Side-chain substitutions in an antibody Fv directed at CutA

A surface that mixes charged and nonpolar groups poses an awkward problem: a binder has to cover the greasy parts without stripping water from charges that it cannot pair. This site on the divalent-cation tolerance protein CutA, from Enterobacterales, was such a surface. One helix placed arginine, lysine and glutamate beside leucine and methionine, while a histidine-rich stretch ran into a loop bearing proline, tyrosine and another glutamate.

The target sequence was: MSDRPVCDVVVILCTAPDESCAQRLAKLLLEMQLAACVTLLPGAQSLYYWEGRLEQQTEVQMLIKSDISHQQALLAHLKHHHPYETPELLVLPVVGGDSDYLTWLNASLR

The starting antibody Fv was: VH: QVQLQESGPGLVKPSQTLSLTCSFSGFPLPKYKQRIGWIRQPSGKGLEWLAHILNSGTAYYNPSLKSRLTISKDTSKNQVSLKITSVTAADTAVYFCAHNGIDTVAFAYWGQGTLVTVSS VL: DIQMTQSTSSLSASVGDRVTITCRASQSIAFGLNWYQQKPGKAVKLLIYYADELESGVPSRFSGSGSGTDYTLTISSLQQEDFATYFCQQDIGVPYTFGQGTKLEIK

Structure prediction before any mutation:
Amino acid sequence: MSDRPVCDVVVILCTAPDESCAQRLAKLLLEMQLAACVTLLPGAQSLYYWEGRLEQQTEVQMLIKSDISHQQALLAHLKHHHPYETPELLVLPVVGGDSDYLTWLNASLR
Amino acid sequence: QVQLQESGPGLVKPSQTLSLTCSFSGFPLPKYKQRIGWIRQPSGKGLEWLAHILNSGTAYYNPSLKSRLTISKDTSKNQVSLKITSVTAADTAVYFCAHNGIDTVAFAYWGQGTLVTVSS
Amino acid sequence: DIQMTQSTSSLSASVGDRVTITCRASQSIAFGLNWYQQKPGKAVKLLIYYADELESGVPSRFSGSGSGTDYTLTISSLQQEDFATYFCQQDIGVPYTFGQGTKLEIK
């Protein structure tokens, strides 16, 4: 079994109601150095049941690249500033990646 | 669209408890946060944030006054209340309640304010 | 606590002037900066949120800019109704704190 580098990188999934909101949240996280990169995917369709009705909304999917040590503060600031009462905040562990990219990501977070 | 109205006692004696009520209506987006806060302004002076409460009931307080402040919410009446114990002349101010904007935590909607005078 | 400083407490200007009001935070507030207008006997009005976002119904002559610790409110062509006191406020951390205000007087 070969040694693999320990990867402490995470991707946080968060949806925003529109691109302006997504950009504000992304800039907040980047300025605070809680995220290294935020990718915004406009045109997402969110479908779910709420109070017995099927809802459908157009949203922006945020892919937020960070690490385990900054995760708690990142989630707290996202929840605090997000316009939704209960926003999508999901943490996906990264099991590996290109070493140059992962090095850059970790250096961006201070 | 969002409307807020403060009500309070007008005059309170030193060492008593000041009670304020904010009645609100008109926020049409059920998925979005409701954050209602209290801000005060002594005559000729600046604005001081005192507390705010989320729809969940979670409350945040200005640490400089935290031991004296209690904010609470009555969802059945659409009201938020603030109590300040052991008042002094320094608590004389106009008291505002305010609500966040639709896509911001900034206080976009304000009441007209209610003057509270602490005097013996 | 994050202290907000408005270095100018009072400013005089004429109708039509370009006016800039500054606000400095004691630490970075990551664009979490709002601007409010207050006229005597009136409710406080939000002008700008998130450093540069114009609130609905606010005239386009108002704009905000800045990052980190240094923020500005600009009125591109001052109008008679712009006589007021202007406050900056940070909402990045509790306690939310206001600048002491800048009173704008129209000559």

All structures and effects on binding described here were inferred by computation, and none was observed experimentally. Binder positions carry the prefix H: for the heavy chain or L: for the light chain, and residues without a prefix belong to the target. Numbering runs sequentially along each chain and follows no antibody convention. Each trial was built on the best design so far and compared with it.

Trial 1 changed Y to P at position L:50, in CDR-L2, and was computed to be unfavorable. The tyrosine had rested against R24 and hydrogen-bonded to the backbone of R24 and L28. Proline kept only the packing. Either the missing bonds or the constraint that proline puts on a loop could have been responsible. The starting design was retained.

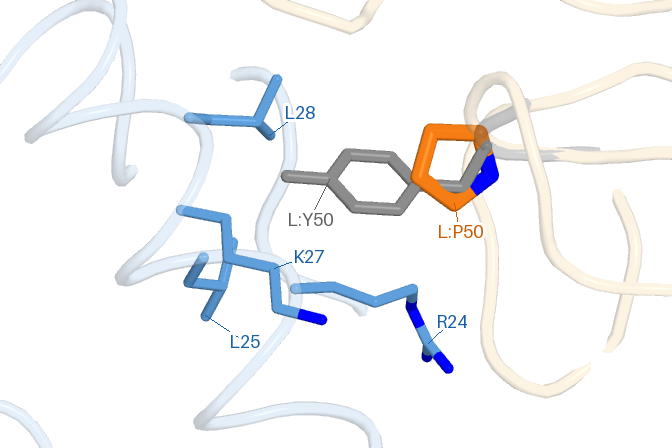
Y to P at position L:50 beside R24 and L28, with the old side chain in gray, the new one in orange and target residues in blue. Each close-up shows one of several predicted models, with close polar atoms joined by dashes; the text follows the consensus of the predictions, so the two can differ.

In trial 2, E to D at position L:53 was computed to be neutral and was not kept. The shorter CDR-L2 side chain no longer lay against R24 but still formed a salt bridge with it, suggesting that glutamate's extra methylene added little.

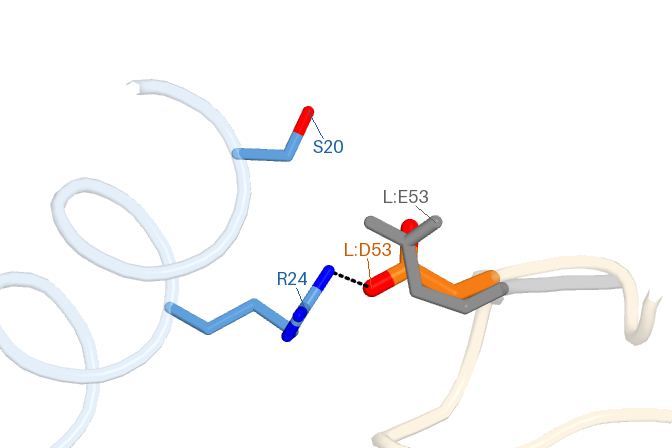
E to D at position L:53, with S20 and R24.

Trial 3, Y to T at position H:32 in CDR-H1, was expected to reduce affinity greatly. The tyrosine had covered P17, P83 and Y84. With threonine, the complex could not be modelled reliably, so its contacts were unknown. A small polar side chain was plausibly a poor replacement for a broad ring lying against other rings.

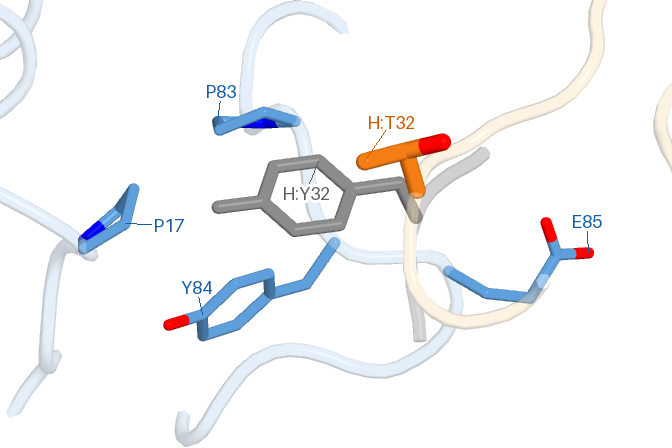
Y to T at position H:32, with P17, P83 and Y84.

Trial 4 combined R to K at position H:35, A to V at position L:30 and F to T at position L:31, and the set was computed to be unfavorable. In CDR-H1, lysine did not reproduce arginine's hydrogen bond to the H80 backbone. In CDR-L1, valine reached L28 as well as E31 and M32, but threonine only grazed E31, where phenylalanine had lain across K27 and E31. L:Y50 also lost its bond to the L28 backbone. The cost could not be assigned to any one substitution.

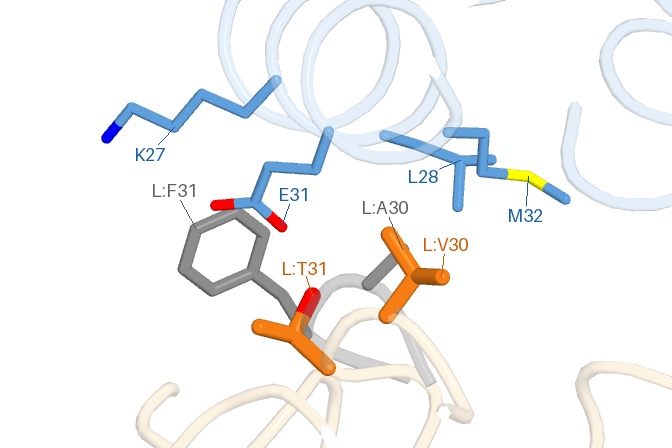
A to V at position L:30 and F to T at position L:31, with K27, L28, E31 and M32.

Y to E at position L:50, in trial 5, was expected to reduce affinity. Glutamate still leaned on R24 but lacked tyrosine's hydrogen bonds to the target backbone. It formed no salt bridge with R24, and the existing one from L:E53 disappeared. A second carboxylate in this loop may have disturbed an arginine that already had a partner.

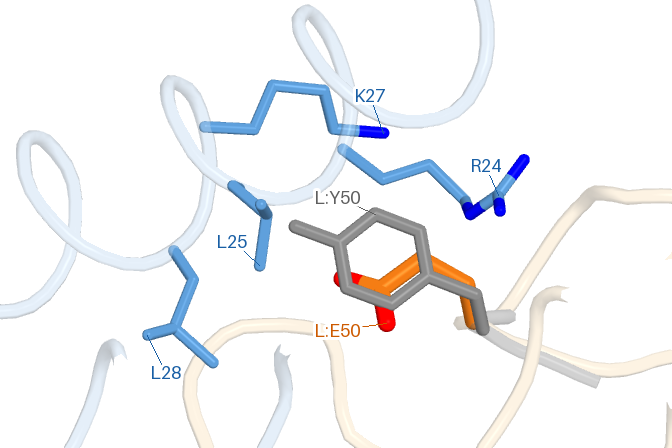
Y to E at position L:50, with R24, K27 and L28.

Trial 6 changed S to N at position H:56, in CDR-H2, and was expected to leave affinity about the same. Both residues only brushed E85, consistent with a position on the rim of the interface. Serine stayed.

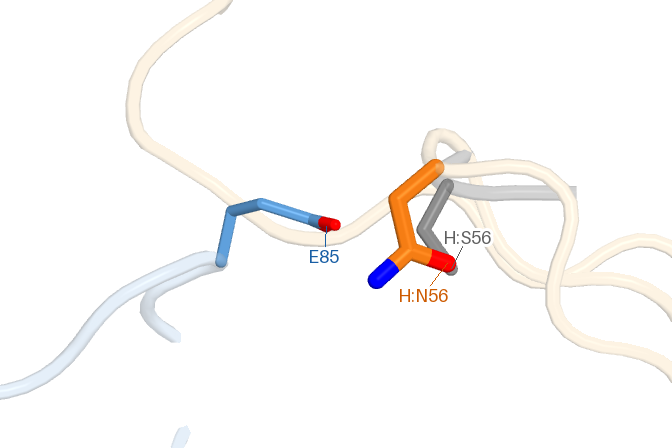
S to N at position H:56, with E85.

Trial 7 brought together K to V at position H:31, D to W at position H:103 and Y to Q at position L:50, with a result computed to be unfavorable. Valine preserved the packing on Y84 and the main-chain bond to E85, but gave up lysine's salt bridge with E59 and its hydrogen bonds to Y48 and Q57. In CDR-H3, tryptophan traded aspartate's salt bridge and backbone bond with R24 for contact with P17 and P83. Glutamine held on to R24 but not L28.

Nearby, H:K33 lost its bonds to the H80 and H82 backbone, while H:Q34 gained a bond to E85 and both H:R35 and H:V105 made new contacts with H80. The loss of charge pairs was a reasonable explanation for the outcome, although none of these substitutions was tested alone.

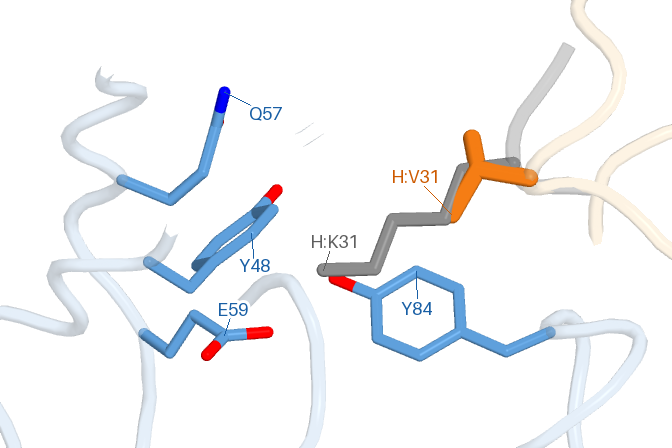
K to V at position H:31, with Y48, Q57, E59 and Y84.

In trial 8, F to W at position L:31 was expected to reduce affinity. Tryptophan covered K27 and E31 as phenylalanine had, and L:S28 even gained a hydrogen bond to E31. The contacts did not explain the decline, though the larger ring may have fitted the helix surface less comfortably.

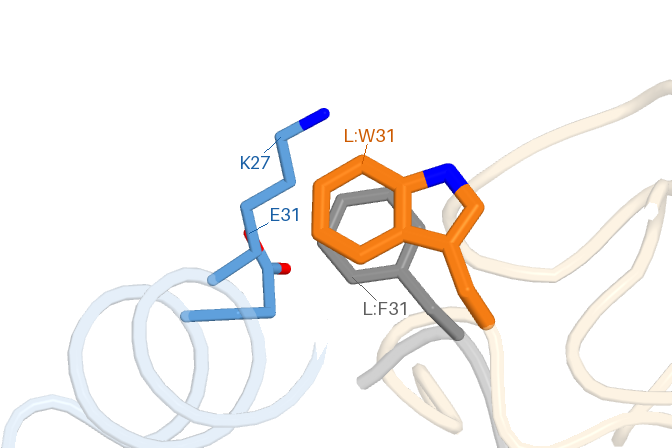
F to W at position L:31, with K27 and E31.

Trial 9, K to A at position H:33 in CDR-H1, was computed to be neutral. Lysine had hydrogen-bonded to the backbone of K79, H80 and H82 and rested on P83 and Y84. Alanine retained only the bond between its own backbone and that of P83. The lysine's interactions may have done little more than repay the cost of desolvating and immobilizing it, so a well-connected side chain was not necessarily an essential one. Alanine was not carried forward.

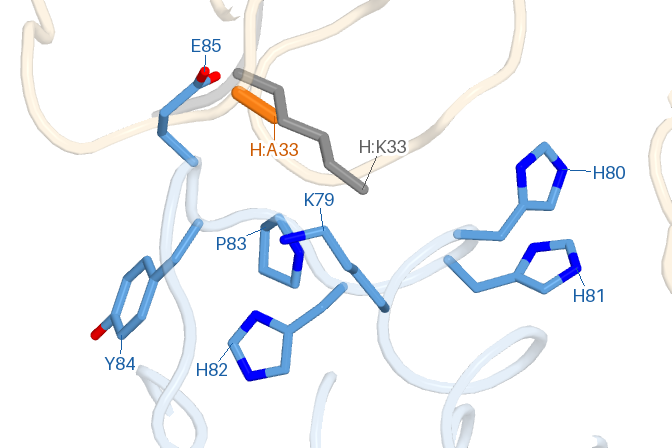
K to A at position H:33, with the target segment from K79 to E85.

With Y to T at position L:50, trial 10 was expected to leave affinity essentially unchanged, and tyrosine was retained. Threonine touched R24 without hydrogen-bonding to the target backbone, just as proline and glutamate had. Those bonds therefore seemed dispensable, and the earlier penalties more likely arose from proline's geometry and glutamate's charge.

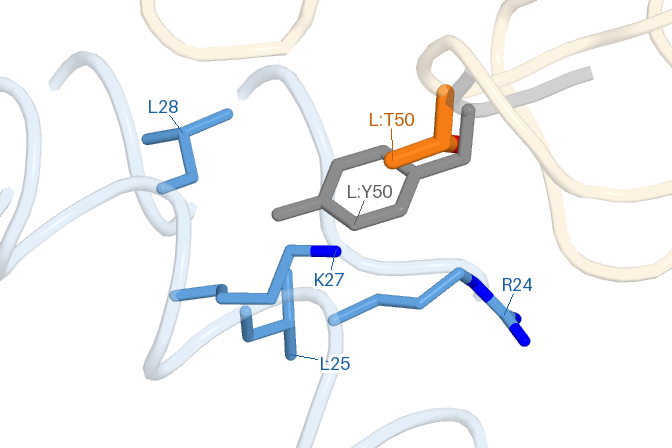
Y to T at position L:50, with R24, K27 and L28.

Trial 11 changed Y to I at position H:32 and was computed to be unfavorable. Isoleucine reached Y84 but neither P17 nor P83, and a new hydrogen bond from H:R35 to H80 did not compensate. The penalty was milder than with threonine, suggesting that nonpolar bulk did part of the job and a flat ring did more.

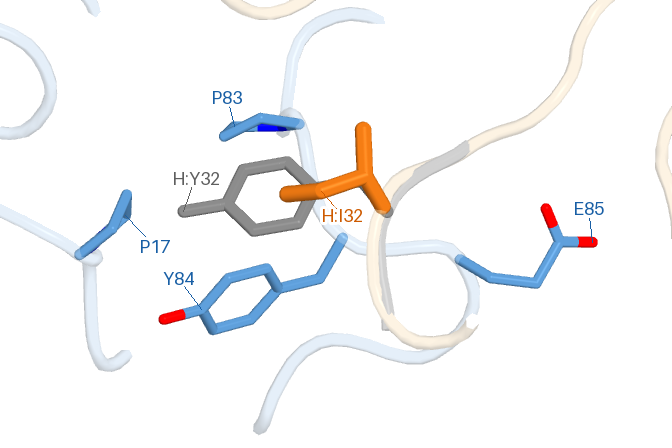
Y to I at position H:32, with P17, P83 and Y84.

S to F at position H:56, in trial 12, was computed to be neutral. The ring settled against E85, which serine had scarcely reached. H:N55 also met E85, and H:R35 gained a hydrogen bond to H80. Extra contact with a charged residue on the rim apparently brought little, and the starting sequence remained the best design so far.

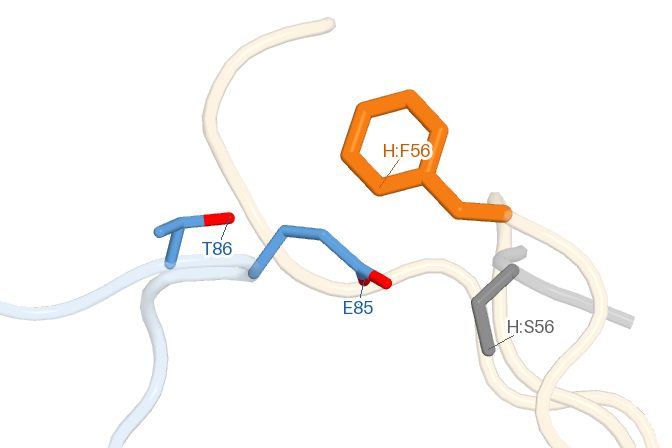
S to F at position H:56, with E85 and T86.

Trial 13 changed S to N at position L:28, in CDR-L1, and was expected to enhance affinity. Serine had only skimmed E31, whereas the longer asparagine hydrogen-bonded to its backbone. Elsewhere, L:I92 picked up H77 and H:Y32 let go of P17. A neutral amide could plausibly satisfy a backbone group without bringing another charge near the glutamate. This variant became the best design so far.

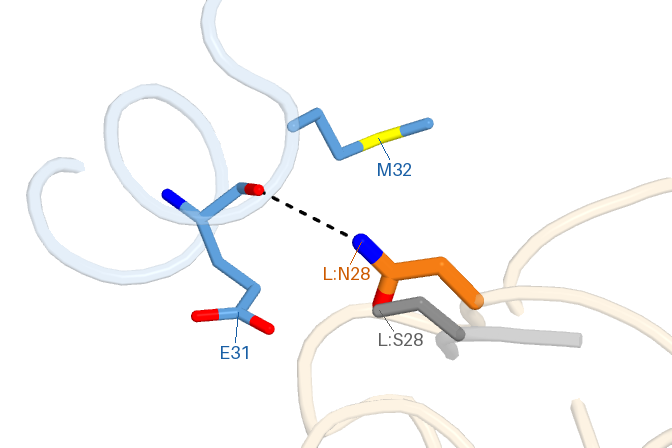
S to N at position L:28, with E31 and M32.

In trial 14, T to G at position H:104, in CDR-H3, was computed to be favorable. Threonine had made no consistent contact, and glycine only grazed P83, so direct interactions did not account for the gain. Glycine may have let the loop relax, since H:D103 no longer sat close to the similarly charged D18. The bond from L:N28 to E31 also vanished, a reason not to lean heavily on it. H:G104 was carried forward with L:N28.

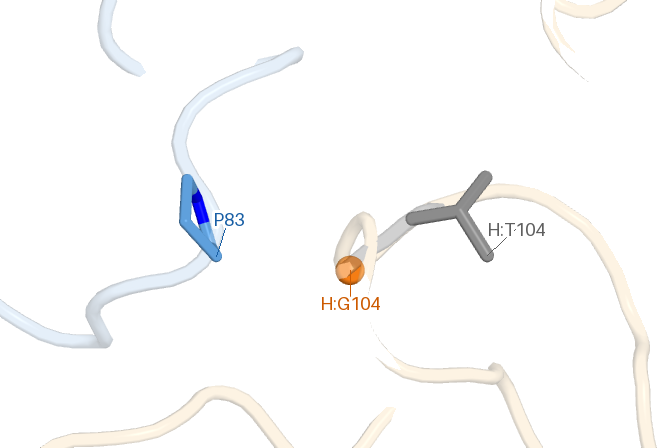
T to G at position H:104, with P83.

Trial 15, F to K at position L:31, was expected to reduce affinity. Lysine might have paired with E31, but it found no stable contact, and the ring's packing across K27 and E31 was gone. L:E53 also parted from R24. Repulsion from K27 may have helped turn the lysine away.

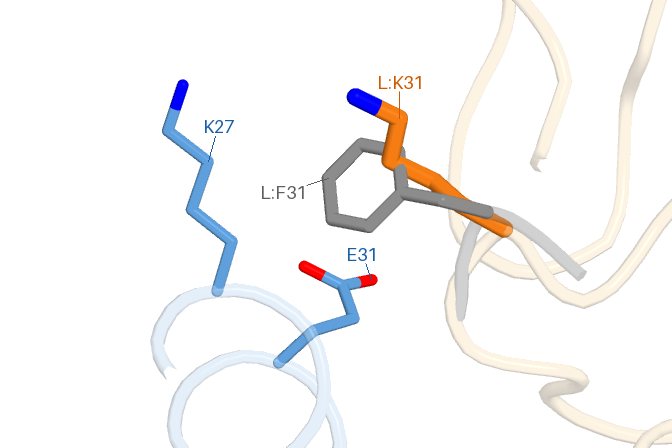
F to K at position L:31, with K27 and E31.

Trial 16, F to E at position L:31, was computed to be strongly unfavorable. Glutamate kept contact with both K27 and E31 and formed a salt bridge with K27, but this put its charge next to that of E31. Packing was lost between L:A30 and E31, L:E53 and R24, and L:I92 and H77, although the L:N28 bond returned. With opposite charges side by side on the target, either charge on the binder probably met a repelling neighbor. Phenylalanine stayed.

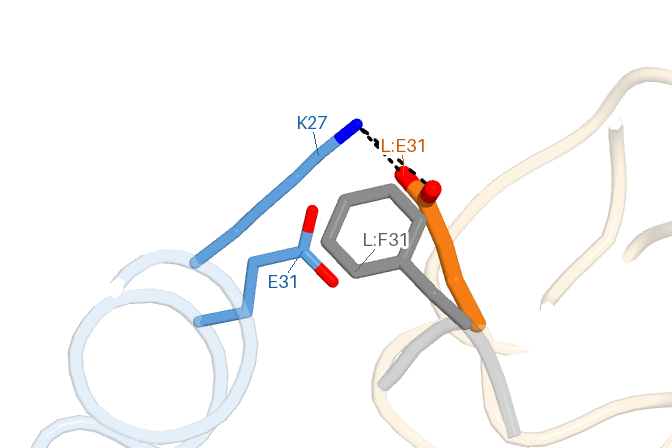
F to E at position L:31, with K27 and E31.

Trial 17 combined I to L at position H:102, G to F at position H:104 and I to L at position L:92, and was expected to leave affinity about where it was. Both CDR-H3 positions stayed marginal, with leucine brushing P83 as isoleucine had and phenylalanine just reaching R24. In CDR-L3, leucine kept M32 and H77, lost L28, and exchanged packing on H81 for a hydrogen bond from its backbone. H:D103 gained a backbone bond to R24 but again approached D18, and L:E53 lost its salt bridge. Gains and losses may have cancelled, and the set was not kept.

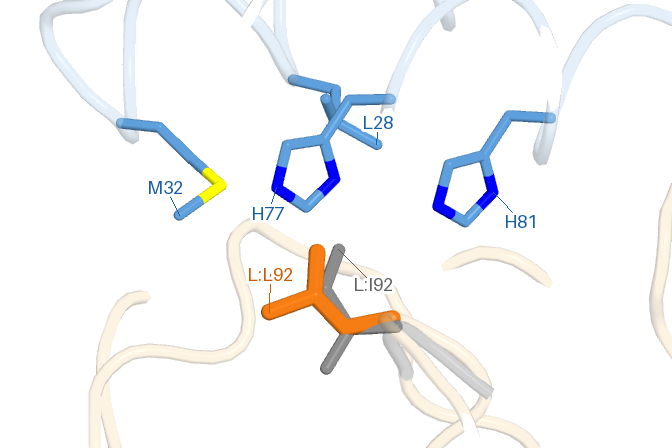
I to L at position L:92, with L28, M32, H77 and H81.

Trial 18 combined R to T at position H:35, G to N at position H:104 and Y to F at position L:50, and was computed to be favorable. Threonine gave up arginine's bond to the H80 backbone, and asparagine lost glycine's faint contact with P83. Phenylalanine, lacking tyrosine's hydroxyl, made no hydrogen bonds but spread across K27 as well as R24 and L28. Around R24, H:D103 regained a salt bridge and a backbone bond, and L:Y49 regained its packing. A closer fit against this helix was a plausible cause, but no single substitution could be credited. All three were kept.

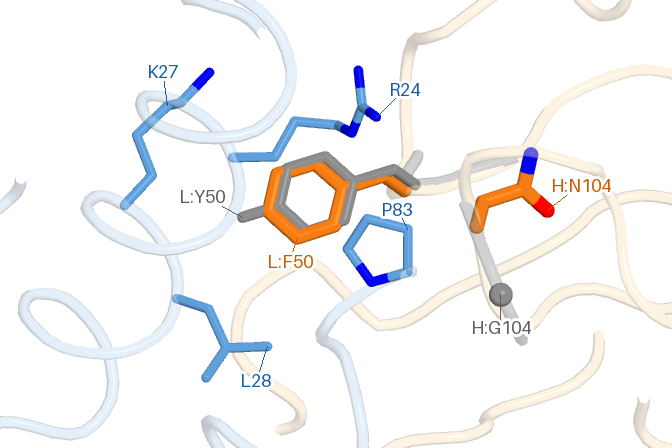
Y to F at position L:50 and G to N at position H:104, with R24, K27, L28 and P83.

The design from trial 18 was the best overall, and its interface was modelled with confidence. It differed from the start by R to T at position H:35, T to N at position H:104, S to N at position L:28 and Y to F at position L:50. Together these substitutions were expected to enhance affinity greatly.

Its sequence was: VH: QVQLQESGPGLVKPSQTLSLTCSFSGFPLPKYKQTIGWIRQPSGKGLEWLAHILNSGTAYYNPSLKSRLTISKDTSKNQVSLKITSVTAADTAVYFCAHNGIDNVAFAYWGQGTLVTVSS VL: DIQMTQSTSSLSASVGDRVTITCRASQNIAFGLNWYQQKPGKAVKLLIYFADELESGVPSRFSGSGSGTDYTLTISSLQQEDFATYFCQQDIGVPYTFGQGTKLEIK

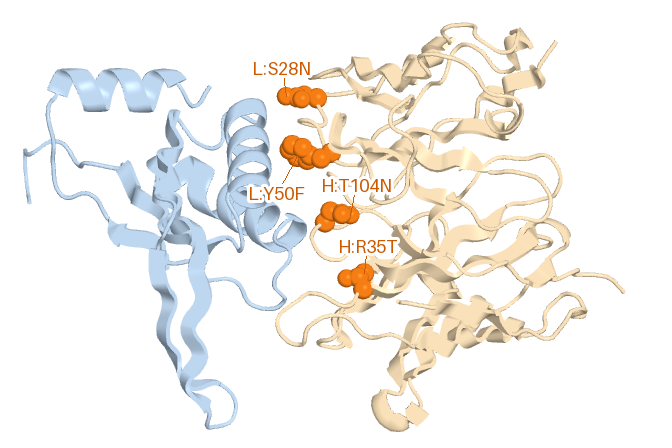
The whole final complex, with the target in pale blue, the binder in pale orange and the side chains that differ from the start as orange spheres.

For this target, the predictions most clearly favored two aromatic residues: tyrosine at H:32 against P83 and Y84, and phenylalanine at L:31 across K27 and E31. Every replacement tried at either position fared worse. At L:50 they favored an uncharged side chain other than proline against R24, with phenylalanine in the best design, and at L:28 they preferred asparagine to serine near the E31 backbone.

The favored model also paired H:K31 with E59 and both H:D103 and L:E53 with R24, while the nonpolar L:A30, L:I92 and H:V105 between them covered L28, M32 and H81, although their separate contributions were not established. Positions H:33 and H:56 tolerated the changes tried, and H:104 seemed to act indirectly. The predictions argued against trading the H:32 ring for a smaller branched side chain, putting a charge or a larger ring at L:31, and placing proline or glutamate at L:50.